# A minibinder against the BRCT domain-containing protein of Salmonella enterica

Target, the BRCT domain-containing protein from Salmonella enterica: MDNIDEAIGIIQRLTDEGRLTIATYEVPTAPTGSKFQGKGVLFTGIRDAQLETQIIAEGGEIKSGISSAVHILVCKDVNTSSGKAKKAREMGIEIIDVLELRRRLL

Starting binder: SKAAKVYRRLMGLLTLVLDHYESASKEEREDILNELIEFEEDVSDHLEDVISPEKFERLEKELDRLIRSVDIDVQQ

Backbone model:
Amino acid sequence: MDNIDEAIGIIQRLTDEGRLTIATYEVPTAPTGSKFQGKGVLFTGIRDAQLETQIIAEGGEIKSGISSAVHILVCKDVNTSSGKAKKAREMGIEIIDVLELRRRLL
Amino acid sequence: SKAAKVYRRLMGLLTLVLDHYESASKEEREDILNELIEFEEDVSDHLEDVISPEKFERLEKELDRLIRSVDIDVQQ
């Protein structure tokens, strides 16, 4: 089966209907800082909802895919060969690891 | 093909989550999270060029939502 709509449908059942007891993170009503003002941030190979919340609090925006709206790609390893990292290098998007991300949020 | 293999594995993983996540232990949920994160890279690496850009973008968005939701859940 190569019907992508089927895969999307399963994901939507998982996320939208309370089929999972899934909490959402608290979204700040307004940024409390500016360390990521105007920056689109994308994660690959790692996720951290608490770091995403901190980025939003600092004026940033979390993206779901590589595009011209992404300014920073956060990787597990800056030398990764993932497709998103290859695209980021081609587009001139800055690549950092989680340690550097944490440093910038301090 | 490699893309077909990745798609079949994606469907298998999503079906496993649908059927078993709510009864899974915290450790099992953490394992599922790690598989989802790793598999998102495989989707990006192998499916983008074989499906329409619109459907790929939509799949990426939905998978991102799922992974974020599971990540928040296992941190509780």

All structures and binding outcomes described here were predicted computationally rather than measured.

## The second and third helices

In silico, the first trial, I51V+R58P+E60Q+D64A, lowered affinity for the target. Val51 kept the loop's contact with target Ile4, but the third helix lost salt bridges from Glu60 to target Lys84 and from Asp64 to target Arg47. Gln60 hydrogen-bonded to the backbone of target Ser64 instead. Pro58 only grazed target Ile8 and, lacking an amide hydrogen, may have strained the helix. No single change could be blamed.

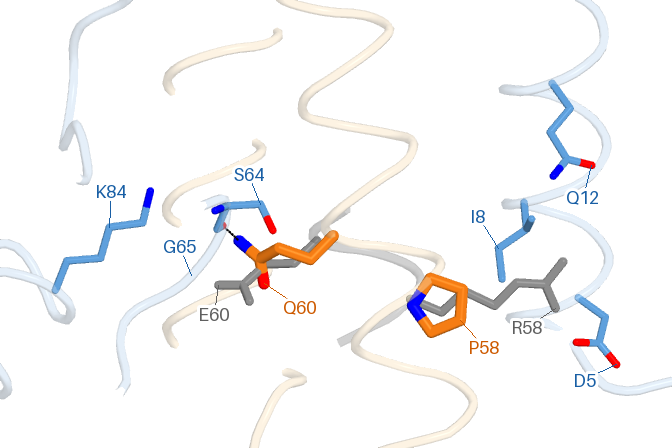
E60Q and R58P near target Ile8, Ser64 and Lys84, with old side chains gray, new ones orange and target residues blue. The close-ups each come from a single predicted structure, whose polar contacts are dashed; the discussion ignores those that don't recur across predictions.

Scoring R65T+R68F+S69I suggested roughly unchanged binding. Thr65 exchanged a salt bridge with target Asp16 for packing on target Thr15, and Ile69 settled against target Thr15 and Ile22. Phe68 gave up arginine's hydrogen bond to target Tyr25 and salt bridge to target Glu52, lying instead against both residues, Val27 and Ala49. The added packing may have offset the polar losses. The starting sequence remained the working design.

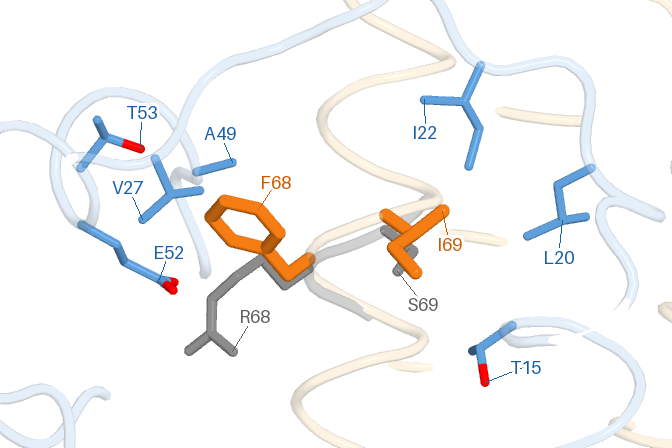
R68F and S69I beside target Thr15, Ile22, Ala49 and Glu52.

The predicted binding verdict on I37L was unfavorable. In the second helix, Ile37 had packed on the target loop formed by Gly45, Ile46 and Arg47, whereas leucine lost the Arg47 contact. Since the two side chains are isomers, shape probably mattered, with branching close to the backbone fitting this loop better.

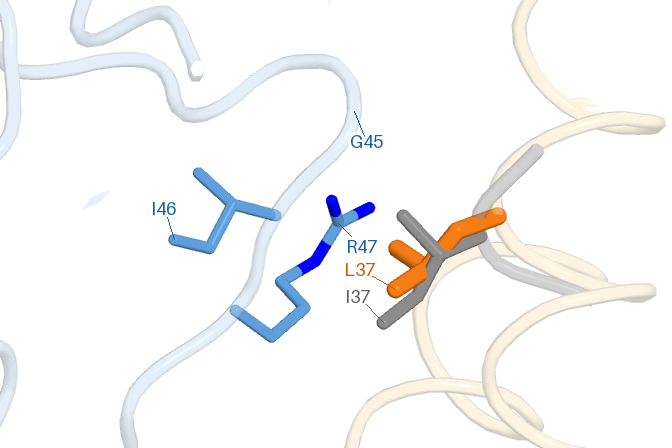
I37L against target Gly45, Ile46 and Arg47.

R58V+E60L+E62G+I67W was scored next, and the prediction was a large loss. Val58 still met target Ile8, and Trp67 reached target Ala49 as well as Arg47. However, Leu60 could not keep the salt bridge to target Lys84, and Gly62 surrendered most of the packing on target Ile11 and Gln12. Binder Asp71 also lost its hydrogen bond to the backbone of target Ala49. A flexible glycine and a bulky tryptophan may together have unsettled the third helix.

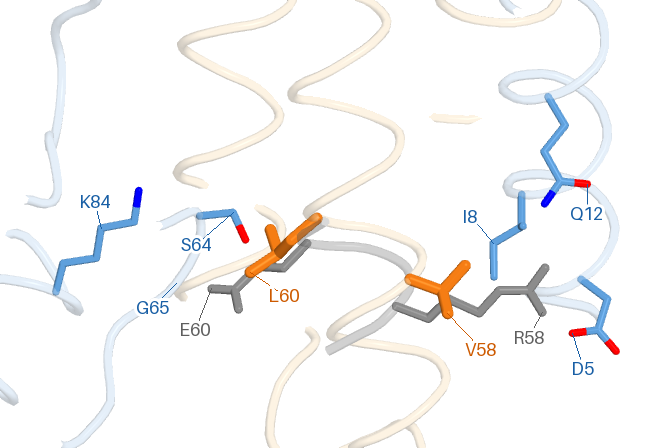
R58V and E60L near target Ile8, Ser64 and Lys84.

In silico, I72A sharply reduced affinity. Near the end of the third helix, Ile72 had spanned target Ala23, Thr24, Tyr25 and Ala49, while alanine reached only Ala23 and Tyr25. Because the change was made alone, it pointed to a large hydrophobic side chain here as an anchor.

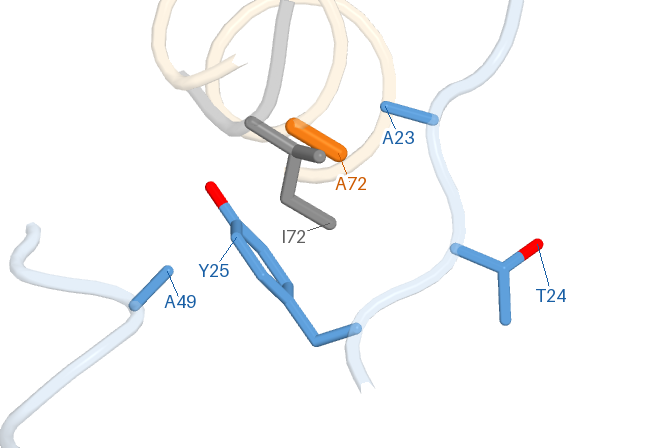
I72A among target Ala23, Thr24, Tyr25 and Ala49.

## The target's first helix and Arg47 loop

Scoring Y7F+S44E+I72A suggested much poorer binding. The variant could not be placed reliably, so its contacts were unknown. In the working design, Tyr7 lay on target Met1, Asn3 and Ile4, and Ser44 against target Lys84. I72A had already been costly alone and could have accounted for the result, leaving the other two changes unjudged.

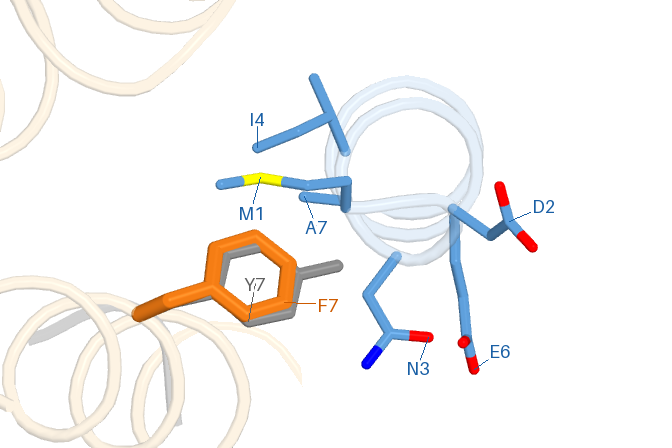
Y7F beside target Met1, Asn3 and Ile4.

For L18E+L47M+D64S+R68F, the computed verdict was improved binding. In the first helix, Glu18 kept leucine's packing on target Ile10 and Leu14 and added a salt bridge to target Arg13, suiting a site that is partly hydrophobic and partly charged. Binder Ser64 replaced a salt bridge to target Arg47 with hydrogen bonds, one through its own backbone. Phe68 covered target Tyr25, Ala49 and Glu52, while Met47 only brushed target Ile4. Individual contributions could not be separated, and all four changes entered the working design.

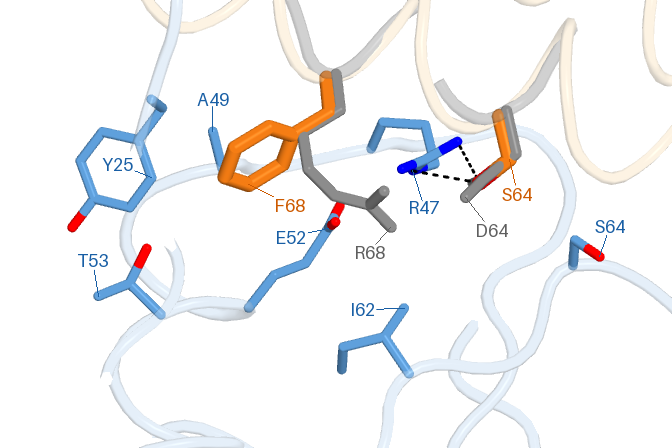
R68F and D64S near target Tyr25, Arg47, Ala49 and Glu52.

When L63A was scored, the predicted effect was about neutral. Alanine in the third helix retained little of leucine's contact with target Ile11, but binder Leu14, Glu62 and Leu66 also bordered that residue and may have made Leu63 dispensable. The change was not kept.

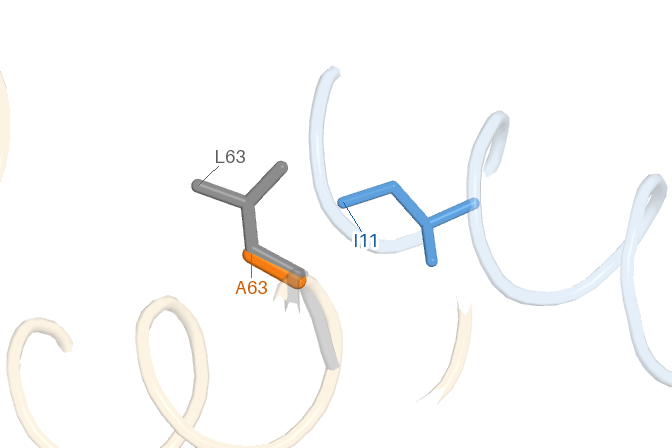
L63A next to target Ile11.

In silico, E18R+D45W+L59K+F68Y greatly weakened binding, and no dependable pose emerged. Arg18 put a positive charge where glutamate had paired with target Arg13. Trp45 replaced an aspartate that hydrogen-bonded to the backbone of target Gly83, and Lys59 introduced charge near target Ala7, Ile8 and Ile11. Any of these could have been responsible, so the hydroxyl added by Tyr68 could not be assessed.

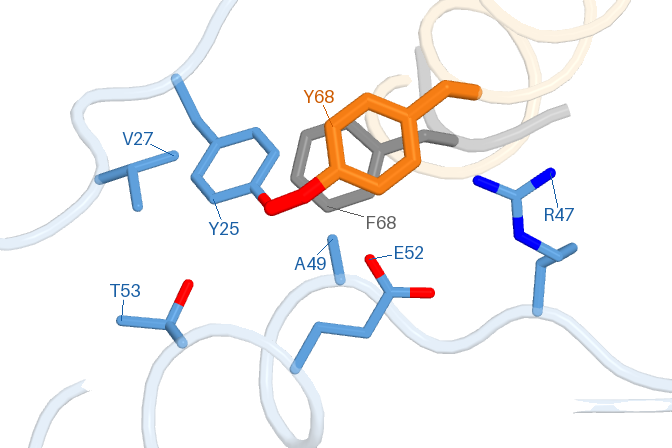
F68Y near target Tyr25, Ala49 and Glu52.

## The target's amino terminus and helical face

Scoring I51F suggested poorer binding. Ile51, in the loop before the third helix, had touched target Met1 and Ile4, but phenylalanine touched only Ile4. The nearby salt bridge from binder Lys55 to target Asp5 also disappeared, suggesting that the rigid ring fitted poorly enough to disturb its neighbors.

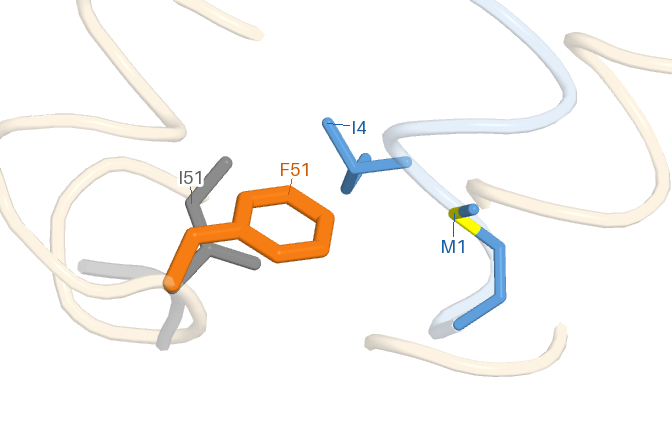
I51F beside target Met1 and Ile4.

The modelled verdict on A3D+M11K+I37A+K61T was far weaker binding. Positions 3 and 61 had hardly engaged the target. Lys11 formed a salt bridge with target Glu6 but abandoned methionine's packing on Glu6, Ala7 and Ile10, and binder Tyr7 lost its hold on target Ile4. Ala37 kept only a faint contact with target Arg47. Lost packing in two separate patches probably outweighed the new charge pairing.

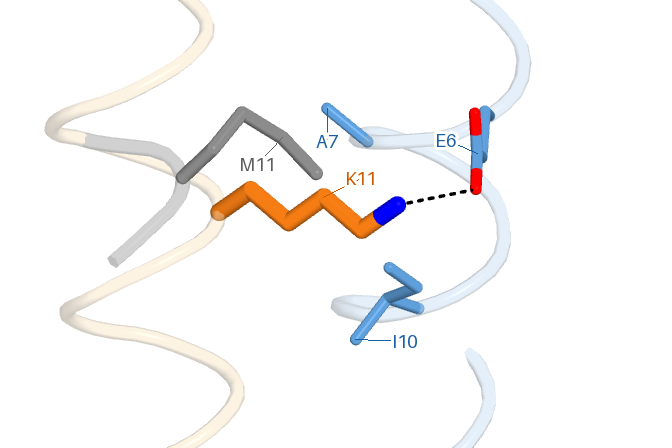
M11K facing target Glu6, Ala7 and Ile10.

A4E+I37V+R65K+L66M was scored as approximately neutral for predicted binding and was not adopted. Val37, branched like isoleucine, preserved contact with target Gly45, Ile46 and Arg47, consistent with the shape preference inferred earlier. Met66 stayed on target Ile11 but traded target Leu14 and Thr15 for Leu20. Lys65 lost the salt bridge to target Asp16, and Glu4 made no lasting contact.

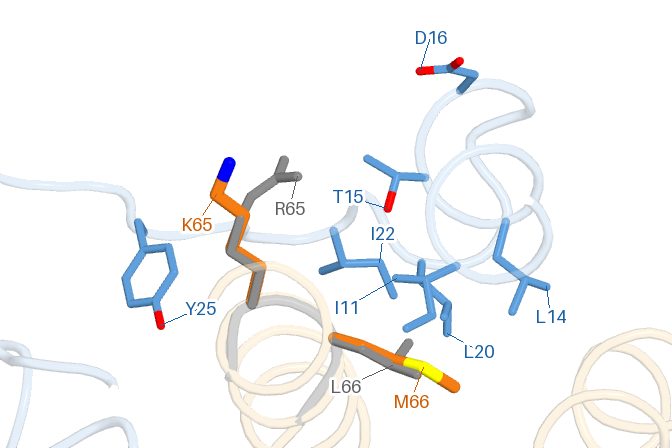
L66M and R65K near target Ile11, Leu14, Asp16 and Leu20.

In silico, V17T raised affinity, and it was carried into the working design. Threonine, similar in shape to valine but bearing a hydroxyl, packed on target Leu14 just as before. Elsewhere, binder Glu40 switched its salt bridge from target Lys84 to Arg47, and binder Ser44 packed on Lys84. The contacts at position 17 did not themselves explain the gain.

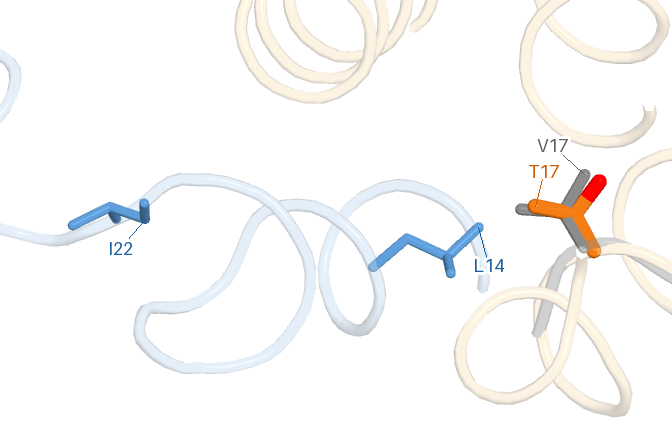
V17T near target Leu14 and Ile22.

## The Lys84 region and adjoining surfaces

Scoring E48R+L59D+I67F suggested much weaker binding, with no trustworthy placement of the binder. Arg48 reversed the charge that had paired with target Lys87. Asp59 put a carboxylate where leucine had packed on target Ile4, and Phe67 enlarged the side chain resting on target Arg47. Repulsion and the cost of burying charge were plausible causes, though neither was isolated.

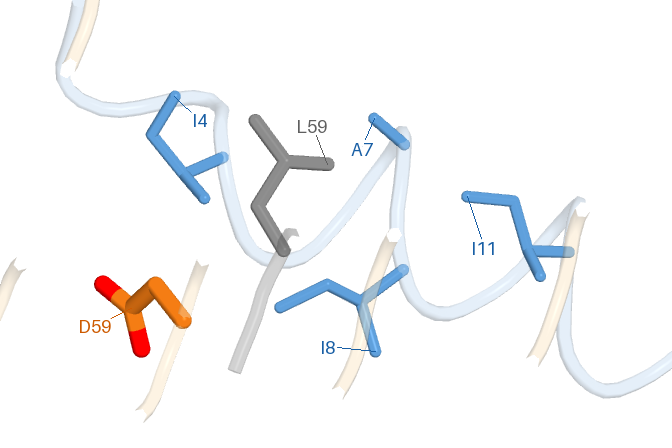
L59D, with the variant laid onto the earlier design's pose, near target Ile4, Ala7, Ile8 and Ile11.

The predicted verdict on Y7F+G12A+E41D was improved binding. Phe7 kept the packing on target Met1, Asn3, Ile4 and Ala7 without tyrosine's hydrogen bonds to the target backbone. Asp41 preserved the hydrogen bonds to target Thr44 and the Gly45 backbone, along with the salt bridge to target Lys84, using a shorter side chain with less flexibility to lose. Ala12 made no persistent contact but may have stabilized the first helix. The source of the gain remained unresolved, and all three changes joined the working design.

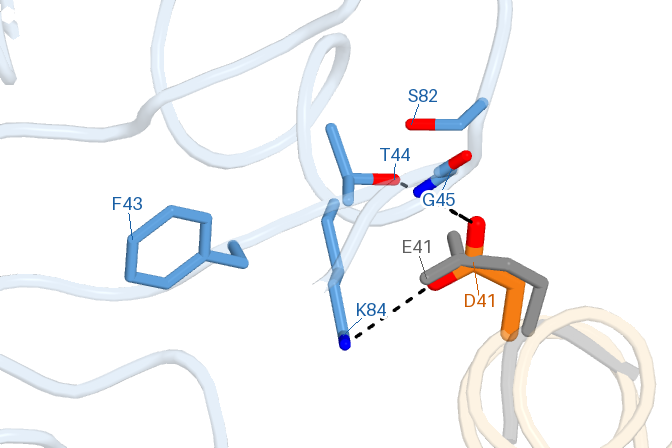
E41D near target Thr44, Gly45 and Lys84.

S69L was scored, with an essentially neutral prediction. Serine in the third helix had touched target Ile22, and leucine extended this contact to target Thr15 and Leu20. As in the earlier trial containing S69I, more hydrophobic contact here brought no clear benefit, and serine was retained.

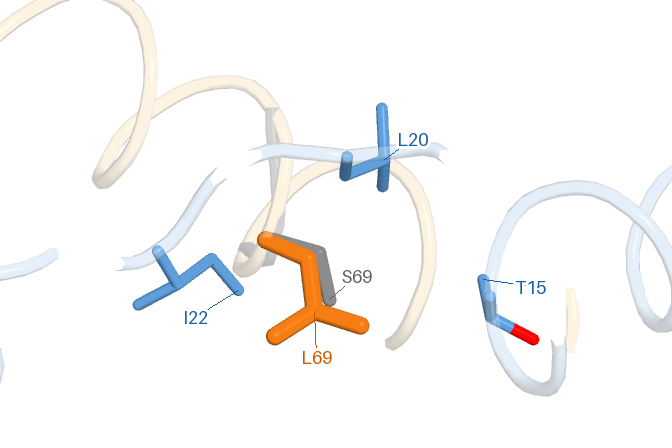
S69L against target Thr15, Leu20 and Ile22.

## What the predictions favor at this interface

The best design carried Y7F+G12A+V17T+L18E+E41D+L47M+D64S+R68F. It was predicted to bind far better than the starting sequence, with a confidently modelled interface.

Final binder: SKAAKVFRRLMALLTLTEDHYESASKEEREDILNELIEFEDDVSDHMEDVISPEKFERLEKELSRLIFSVDIDVQQ

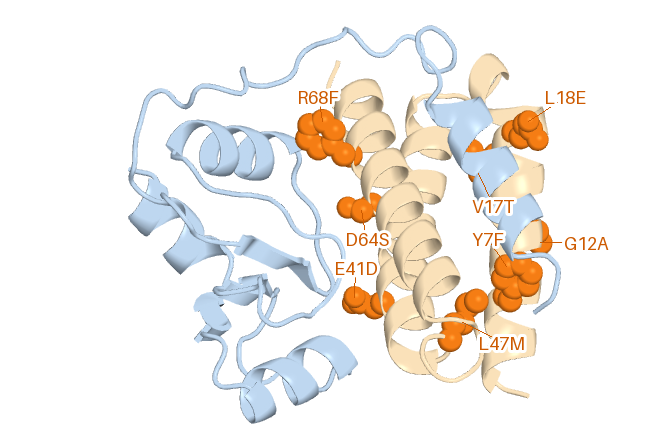
The final complex, with the target pale blue, the binder pale orange and side chains that differ from the start as orange spheres.

The predictions favored hydrophobic side chains of well-matched shape, with the clearest evidence coming from single changes. Binder position 72 needed bulk near target Ala49, position 51 preferred isoleucine to phenylalanine beside target Met1 and Ile4, and position 37 preferred isoleucine to leucine on the target's Gly45 to Arg47 loop, with valine apparently tolerated. Binder Phe7, Met11, Leu14, Leu59 and Leu66 covered the target's amino terminus and first helix, where threonine was favored over valine at binder position 17. Binder Ile67 and Phe68 rested on target Arg47 and Ala49, respectively.

Around this packing, the favored design met the target's positive charges with acids: Glu18 against target Arg13 and Arg19, Glu40 against Arg47, Asp41 against Lys84 and Glu48 against Lys87. Binder Asp41, Asp45 and Asp71 also hydrogen-bonded to the target backbone, and binder Ser64 to target Arg47.

The predictions argued against shrinking position 72 or reshaping positions 37 and 51 with leucine and phenylalanine. Less certainly, since these changes came in combinations, they disfavored positive charge at 18 or 48, charge at 11 or 59, alanine at 37, aromatic residues at 67, and proline or glycine within the third helix. Positions 63 and 69 appeared permissive, as neither removing contact at the first nor adding it at the second appreciably altered predicted binding.